# Mutating a minibinder against a Fodinicola anti-sigma factor antagonist

The target is an anti-sigma factor antagonist from Fodinicola.

Target sequence: MTDAPHSPRLDAPDSGIGGSGLAVAVAEDSPRLAVVTVSGELDMATEPQFSAEVGAQLPPGREILVVLDLDGVSFMGSAGLKALVELQQLADRHGARLRLVLGQSPTGRLLELTGLRTTFALFETVEEARKAA

Starting binder sequence: MIVKRINKNGDYFYAESEDYSLLGFLEGDDIDVFVFDKNGKLLKKVELEEEEYEDYGLYVIEVDDDDVLIVPADSVSKEEAIEIAKKYKLKR

Predicted complex (target, then binder):
């Protein structure tokens, strides 16, 4: 059930409604830097995949930087917001660094409304997130 | 403590005091509350019983040690919320 590669066959009427969830792509720039690109909807149905794939980039005992690019996230529900907080907690516990790129996603407004802008390291672009000290 | 935001769908709330901010998630029977210091650093996660959040307007009041008490905000005035918090602290 892991989703199909995709052509919008799910829709004879071709809703094109973002298919069915979440896509996560990992690019490991080095043993100490990974860029995780996320697109789609982050909700109760997709949050387990999101947490598992990002969490896999935050193993204990490695000082890794993970840049989480959320520009492609079209919707973030409460399950997604909770997952972000838990991933930050995981990164802190494992000595890793998590940097978020919000782009055009609704995540930025949600973080502002919930007082979380100072909790995460926020960047405007992936390139800035890769290079920041 | 004053609740700053409650999602009208009832699945999370945000509350703030002089020393802490709280982000609570209402999932089924439980509330998971994340506690942050005033700089936004996550201090801890607290898991709460759900009975007090049914009103969806919650103040969260420090009660004892690290524990917090959640008080409905949308059903009461600010003064009533403060009195409710005092009552919970005195019950201690």

All structures and binding outcomes here are predictions from modeled complexes, not measurements.

## Round 1: F34->W, F36->T, K45->H

With F34->W, F36->T and K45->H in place, the binder is predicted to underperform the running best, which is the starting design.

Originally, binder F34 rests against target K82, V85 and E86, binder F36 covers target L116 and T119, and binder K45 forms a salt bridge with target E86. The variant has no reliable modeled pose, so any explanation is inference. Tryptophan may crowd the target helix, threonine offers less nonpolar surface, and mostly neutral histidine is a poor substitute for lysine's charge. The starting design stays.

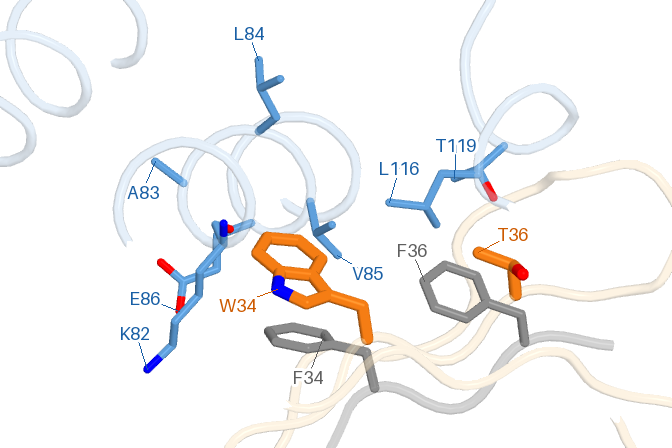
Binder F34->W and F36->T, overlaid on the earlier pose, with old side chains gray, new ones orange and target residues, including K82, V85, E86, L116 and T119, blue. These views use one predicted model apiece and draw its polar contacts as dashes; the text goes by what most predictions agree on, which may be fewer bonds.

## Round 2: Y14->V, D32->S, F36->R

Compared with the running best, Y14->V, D32->S and F36->R produce tighter predicted binding.

Binder R36 still lies against target L116 and adds hydrogen bonds to target T119 and the G115 backbone. Arginine plausibly suits this patch because its stem can pack while its tip donates hydrogen bonds. Binder V14 keeps target T114 but loses G115, and binder S32 gives up aspartate's salt bridge to target K82.

Elsewhere, binder L42 gains packing against target V85, Q88 and T119, while binder Y12, L23 and N39 lose contact with target S78, T114 and T118, respectively. No single mutation can take the credit, and all three are carried forward.

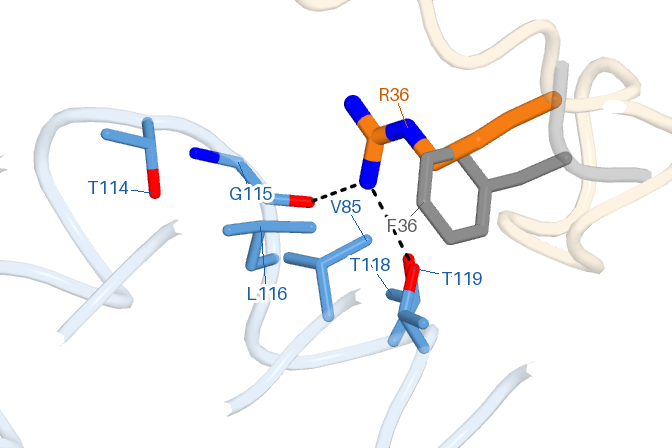
Binder F36->R beside target G115, L116 and T119.

## Round 3: S21->L, V63->I, D67->N

Adding S21->L, V63->I and D67->N to the binder is expected to make binding tighter.

None of these positions contacts the target consistently, before or after. Binder L23 does regain its packing against target T114. Leucine at position 21, on the same strand, might help seat it, but the contacts establish no cause. The mutations are kept.

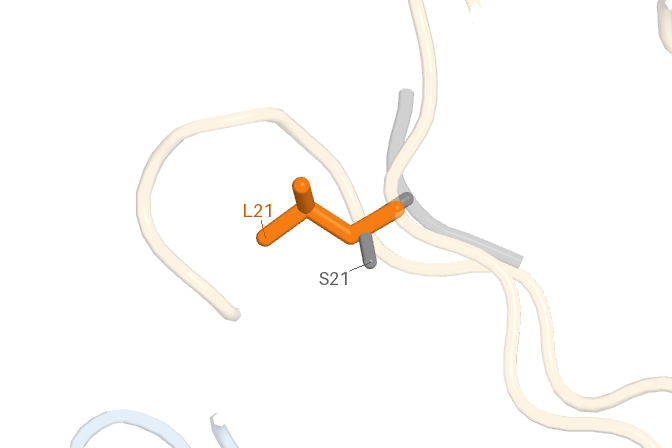
Binder S21->L, with no target residue close enough to draw.

## Round 4: S32->W, K45->V

Next is the binder carrying S32->W and K45->V, which falls far below the running best in predicted binding.

In the running best, binder S32 only grazes target K82, and binder K45 pairs with target E86. The variant cannot be placed with confidence. Valine cannot form that salt bridge, and tryptophan may be too large for the space beside target K82. Both mutations are dropped.

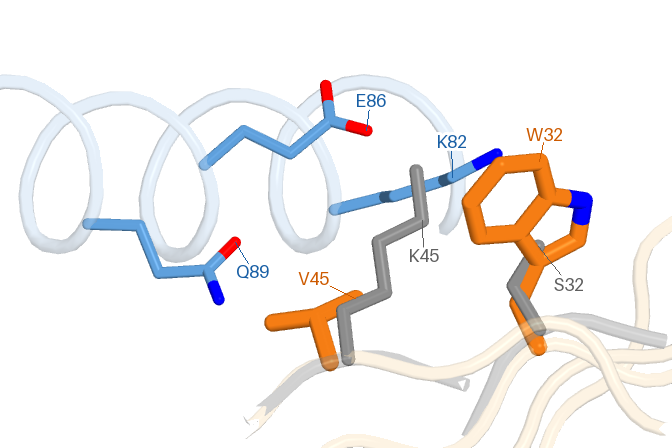
Binder S32->W and K45->V, overlaid on the earlier pose near target K82, E86 and Q89.

## Round 5: L42->I, K44->E, E50->K

If the binder is given L42->I, K44->E and E50->K, it is predicted to bind the target better than the running best.

Binder I42 keeps leucine's contacts with target Q89 and T119 and trades V85 for Q88. Isoleucine is similar in size but branches nearer the backbone, which may fit this surface better. Binder position 44 only brushes target Q89 with either charge, and position 50 has no lasting contact. These small differences do not clearly explain the gain. All three mutations are retained.

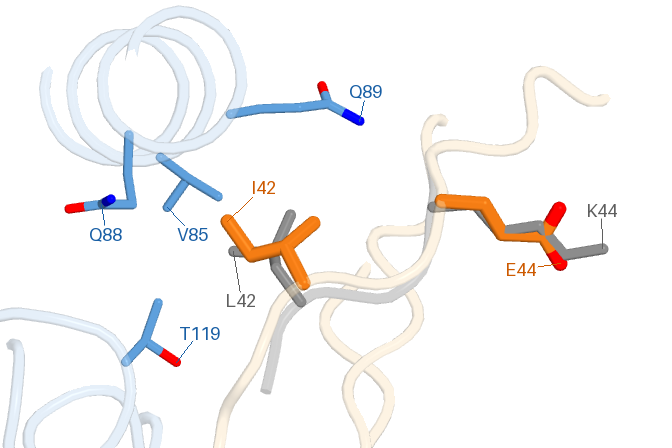
Binder L42->I and K44->E beside target V85, Q88, Q89 and T119.

## Round 6: E16->D, L69->I

With E16->D and L69->I in place, predicted binding rises above that of the running best.

Both mutations are conservative: one shortens an acidic loop residue, and the other reshapes a nonpolar strand residue. Neither position engages the target steadily in either form, so the contacts leave the result unexplained. This variant becomes the running best.

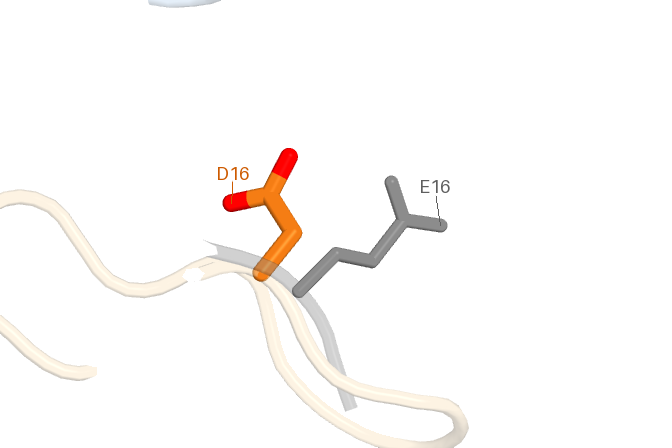
Binder E16->D, with no target residue within drawing range.

## Round 7: D11->E, Y12->D, G40->L

With D11->E, Y12->D and G40->L in place, the binder is predicted to underperform the running best by a wide margin.

Beforehand, binder Y12 lies against target L110 and T114, while binder D11 and G40 make backbone hydrogen bonds to target S78 and T119, respectively. No dependable pose emerges afterward. Aspartate is probably a poor partner for a largely nonpolar patch, and leucine may resist a loop shape that glycine allows. The mutations are discarded.

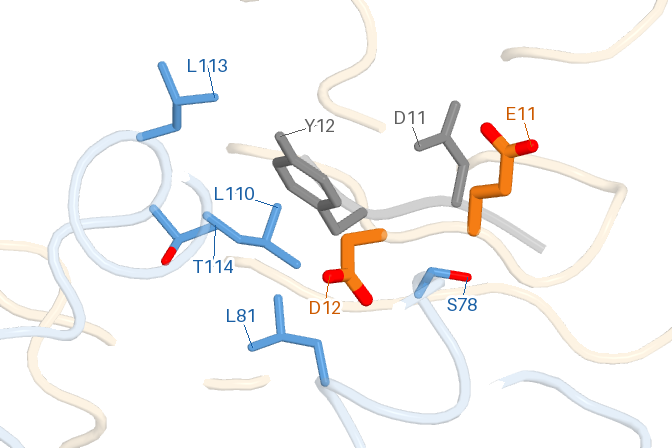
Binder Y12->D and D11->E, overlaid on the earlier pose near target S78, L110 and T114.

## Round 8: V14->T, F25->W, I42->Y

Relative to the running best, V14->T, F25->W and I42->Y produce much looser predicted binding.

Binder F25 normally sits against target S78, L81 and K82, and binder I42 against target Q88, Q89 and T119. Larger rings may overfill both sites, although the variant's placement is too uncertain to tell. Threonine also adds polarity where binder V14 lightly meets target L113 and T114. The running best stands.

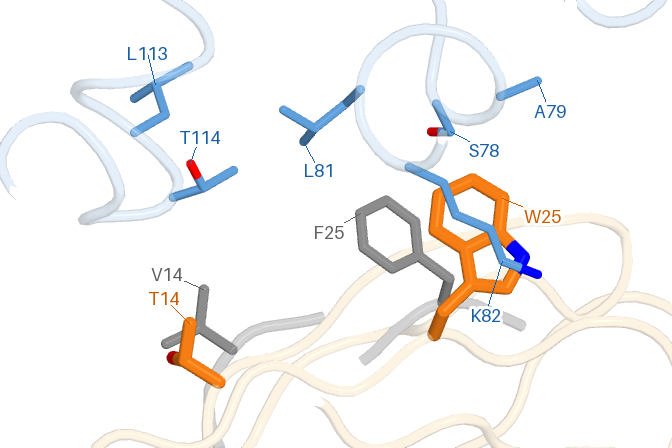
Binder F25->W and V14->T beside target S78, L81, K82, L113 and T114.

## Round 9: G10->N, L21->I, E44->L

Adding G10->N, L21->I and E44->L is expected to make binding far weaker than in the running best.

Before mutation, binder G10 makes a backbone hydrogen bond to target S78, binder E44 skims target Q89, and binder L21 has no regular contact. The new contacts cannot be assigned reliably. Replacing glycine may distort its loop, but the other mutations could matter too. None is kept.

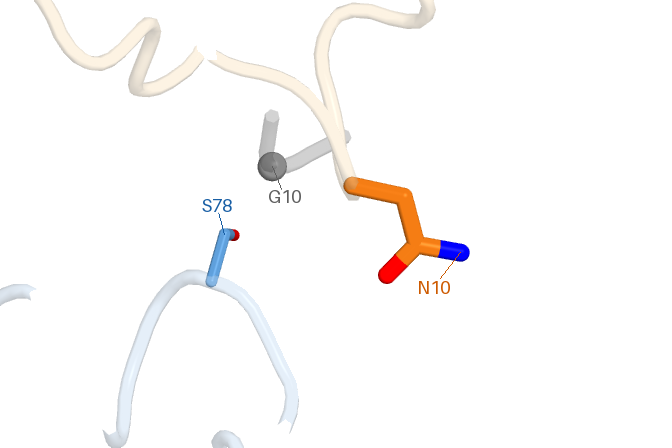
Binder G10->N, overlaid on the earlier pose near target S78.

## Round 10: R36->Y, I42->Q

Consider the binder carrying R36->Y and I42->Q, which trails far behind the running best in computed binding.

The model gives no trustworthy arrangement for this complex. Tyrosine's rigid ring probably cannot reproduce the hydrogen bonds from binder R36 to target T119 and the G115 backbone. Glutamine puts a flexible, polar side chain where binder I42 provides compact packing. Both mutations are set aside.

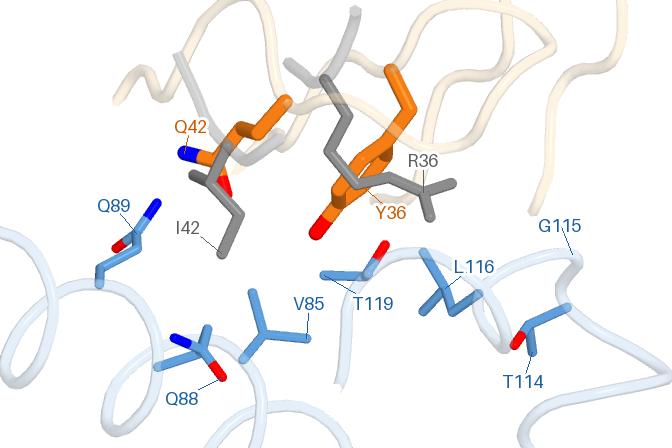
Binder R36->Y and I42->Q beside target Q88, Q89, G115, L116 and T119.

## Round 11: Y12->A, L23->M

If the binder is given Y12->A and L23->M, it is predicted to bind far worse than the running best.

Binder M23 packs against target T114 and L116, as leucine does. Binder A12, however, loses tyrosine's contacts with target L110 and T114 and only just reaches S78 and L81. Its neighbor D11 also loses the backbone hydrogen bond to target S78. Removing the ring is the likelier cause, though it is not tested alone. Neither mutation is retained.

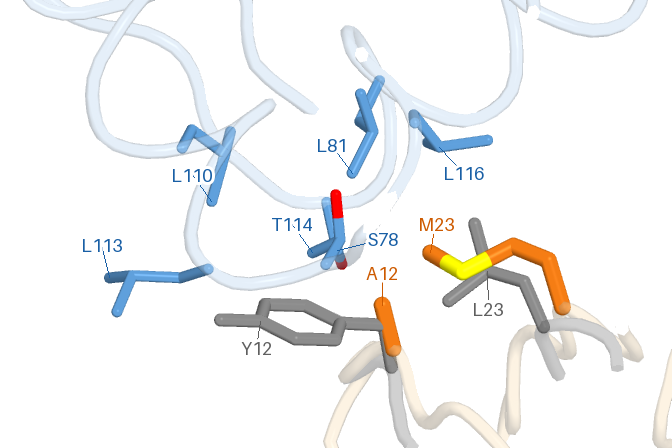
Binder L23->M and Y12->A beside target S78, L81, L110, T114 and L116.

## Round 12: Y12->F, I42->E, K45->S

With Y12->F, I42->E and K45->S in place, predicted binding falls sharply from the running best.

Binder F12 keeps target L110 and T114 and adds S78 and L81. Binder E42 and S45 both hydrogen-bond to target Q89, which binder F34 now touches too. Against this, binder position 42 loses target Q88 and T119, position 45 loses its salt bridge to target E86, and binder G10 loses its bond to target S78. Binder E47 also ends up near the like-charged target E86.

The new hydrogen bonds, which must compete with water, apparently do not repay the lost packing and charge pairing. The running best is unchanged.

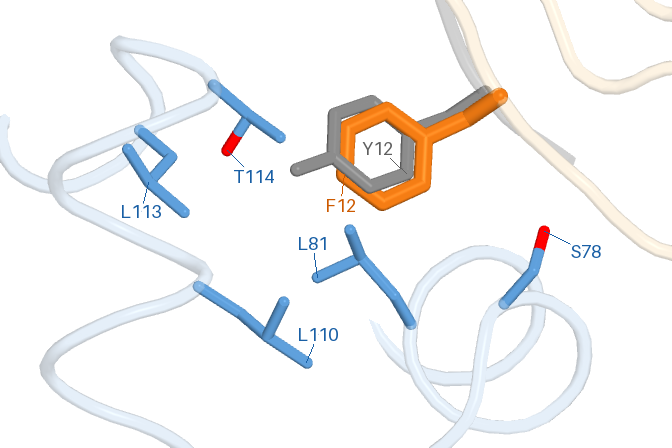
Binder Y12->F beside target S78, L81, L110 and T114.

## Round 13: Y12->R, E27->L, I42->F

With Y12->R, E27->L and I42->F in place, the modeled binder appears to greatly underperform the running best.

Its position on the target is unresolved, leaving only chemical reasoning. Leucine cannot keep the salt bridge from binder E27 to target K82, arginine brings charge toward nonpolar target L110, and phenylalanine may be too bulky at binder position 42. The set is dropped.

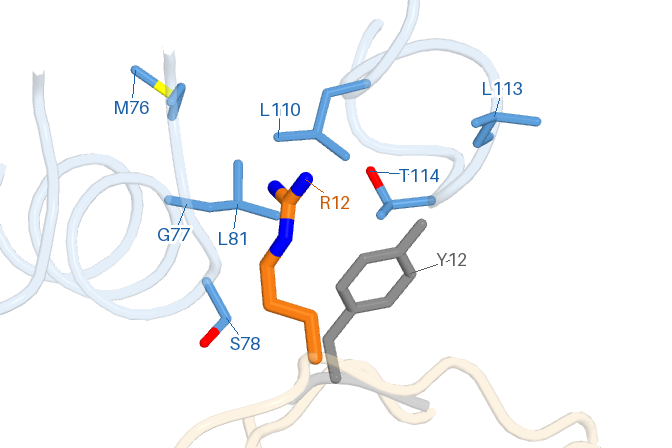
Binder Y12->R, overlaid on the earlier pose near target S78, L81, L110 and T114.

## Round 14: D11->N, Y12->W, E27->W

Compared with the running best, D11->N, Y12->W and E27->W produce looser predicted binding.

Binder W12 extends tyrosine's footprint to target L81 and L113, and binder W27 lies across target S78, A79 and K82. However, the salt bridge from binder E27 to target K82 disappears, and binder N11 merely brushes target S78 where D11 makes a backbone hydrogen bond. Broader packing seems not to compensate for these polar interactions. The mutations are not kept.

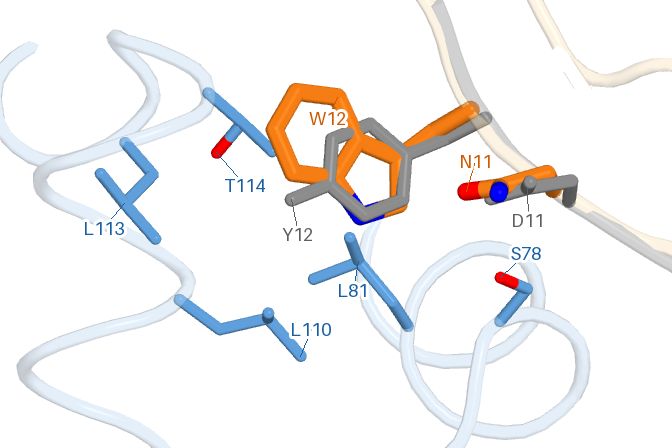
Binder Y12->W and D11->N beside target S78, L81, L110, L113 and T114.

## Round 15: S32->L, F34->L, K45->M

Adding S32->L, F34->L and K45->M to the running best is expected to make binding much weaker.

Binder L32 replaces the hydrogen bond that S32 now makes to target K82 with packing against target S78 and K82. Binder L34 keeps target V85 and gains L116, but leaves K82 and E86. Binder M45 covers target K82, V85 and E86 without lysine's salt bridge.

The whole binder also moves. Its E27 gains hydrogen bonds to target S78 and its E47 pairs with target K82, but its G10, D11 and F25 lose their hold on target S78. A purely nonpolar patch probably suits this charged helix face poorly. The running best stays.

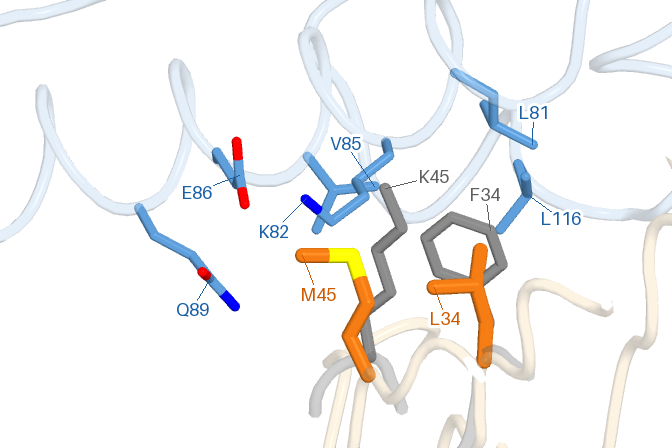
Binder K45->M and F34->L near target K82, V85, E86 and L116, with the old binder overlaid on the new pose.

## Round 16: E27->P, R36->T, E44->Y

Here the binder carries E27->P, R36->T and E44->Y, and it falls far short of the running best in predicted binding.

No convincing complex is modeled. Proline removes the charge that pairs with target K82 and may disrupt the binder strand. Threonine is probably too short to reach target G115 and T119 as arginine does. The effect of tyrosine at marginal binder position 44 is unclear. All three are discarded.

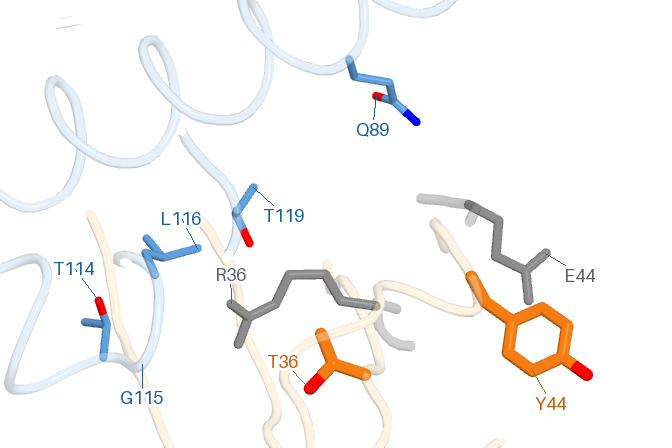
Binder R36->T and E44->Y, overlaid on the earlier pose near target Q89, G115, L116 and T119.

## Round 17: D11->N, F34->S, G40->L

If the binder is given D11->N, F34->S and G40->L, it is predicted to bind much worse than the running best.

The variant's pose is uncertain. Serine is unlikely to replace the broad contact of binder F34 with target K82, V85 and E86. The other mutations may disturb the backbone hydrogen bonds to target S78 and T119. None is carried forward.

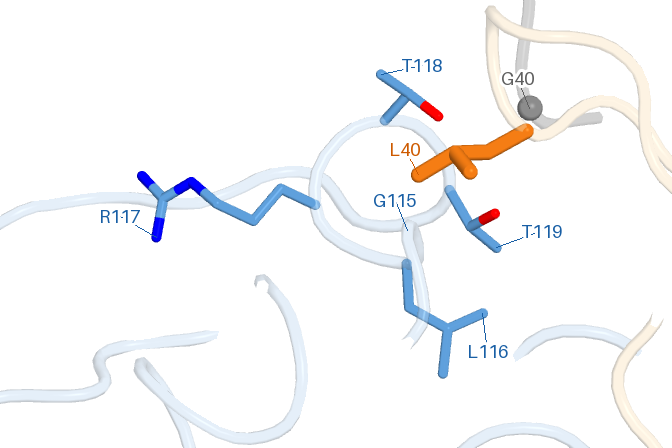
Binder G40->L, overlaid on the earlier pose near target G115, T118 and T119.

## The final design

The overall best is the design from round 6, predicted to bind far better than the start, with a confidently modeled interface. It carries Y14->V, E16->D, S21->L, D32->S, F36->R, L42->I, K44->E, E50->K, V63->I, D67->N and L69->I.

Final binder sequence: MIVKRINKNGDYFVADSEDYLLLGFLEGDDISVFVRDKNGKILEKVELEKEEYEDYGLYVIEIDDDNVIIVPADSVSKEEAIEIAKKYKLKR

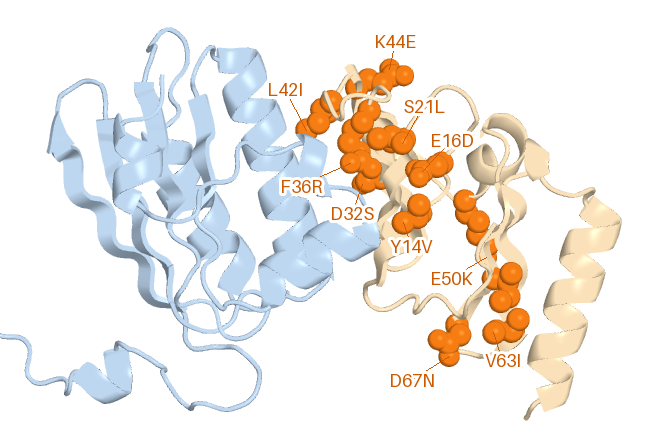
The final complex, with the target pale blue, the binder pale orange and side chains that differ from the start as orange spheres.

## What this target wants from a binder

The predictions favor a nonpolar center of well-fitted side chains. Binder Y12 covers target L110 and T114, and binder L23 meets target T114 and L116. The rings of binder F25 and F34 lie along the target helix from S78 to E86, and compact binder I42 sits against target Q88, Q89 and T119.

Around that center, they favor specific polar partners: acidic E27 and small, polar S32 for target K82, basic K45 for target E86 despite the nearby target K82, and the long hydrogen-bond donor R36 for target G115 and T119. Binder loop residues G10, D11 and G40 add backbone hydrogen bonds to target S78 and T119.

The predictions disfavor variants that remove the rings at binder positions 12 or 34, add bulk at 25, 32, 34 or 42, make 42 polar, replace R36 or the contacting glycines, or give up the salt bridges. Because every round combines mutations, these preferences are inferred rather than isolated. Extra contact alone does not ensure better predicted binding, and changes away from the interface can improve it.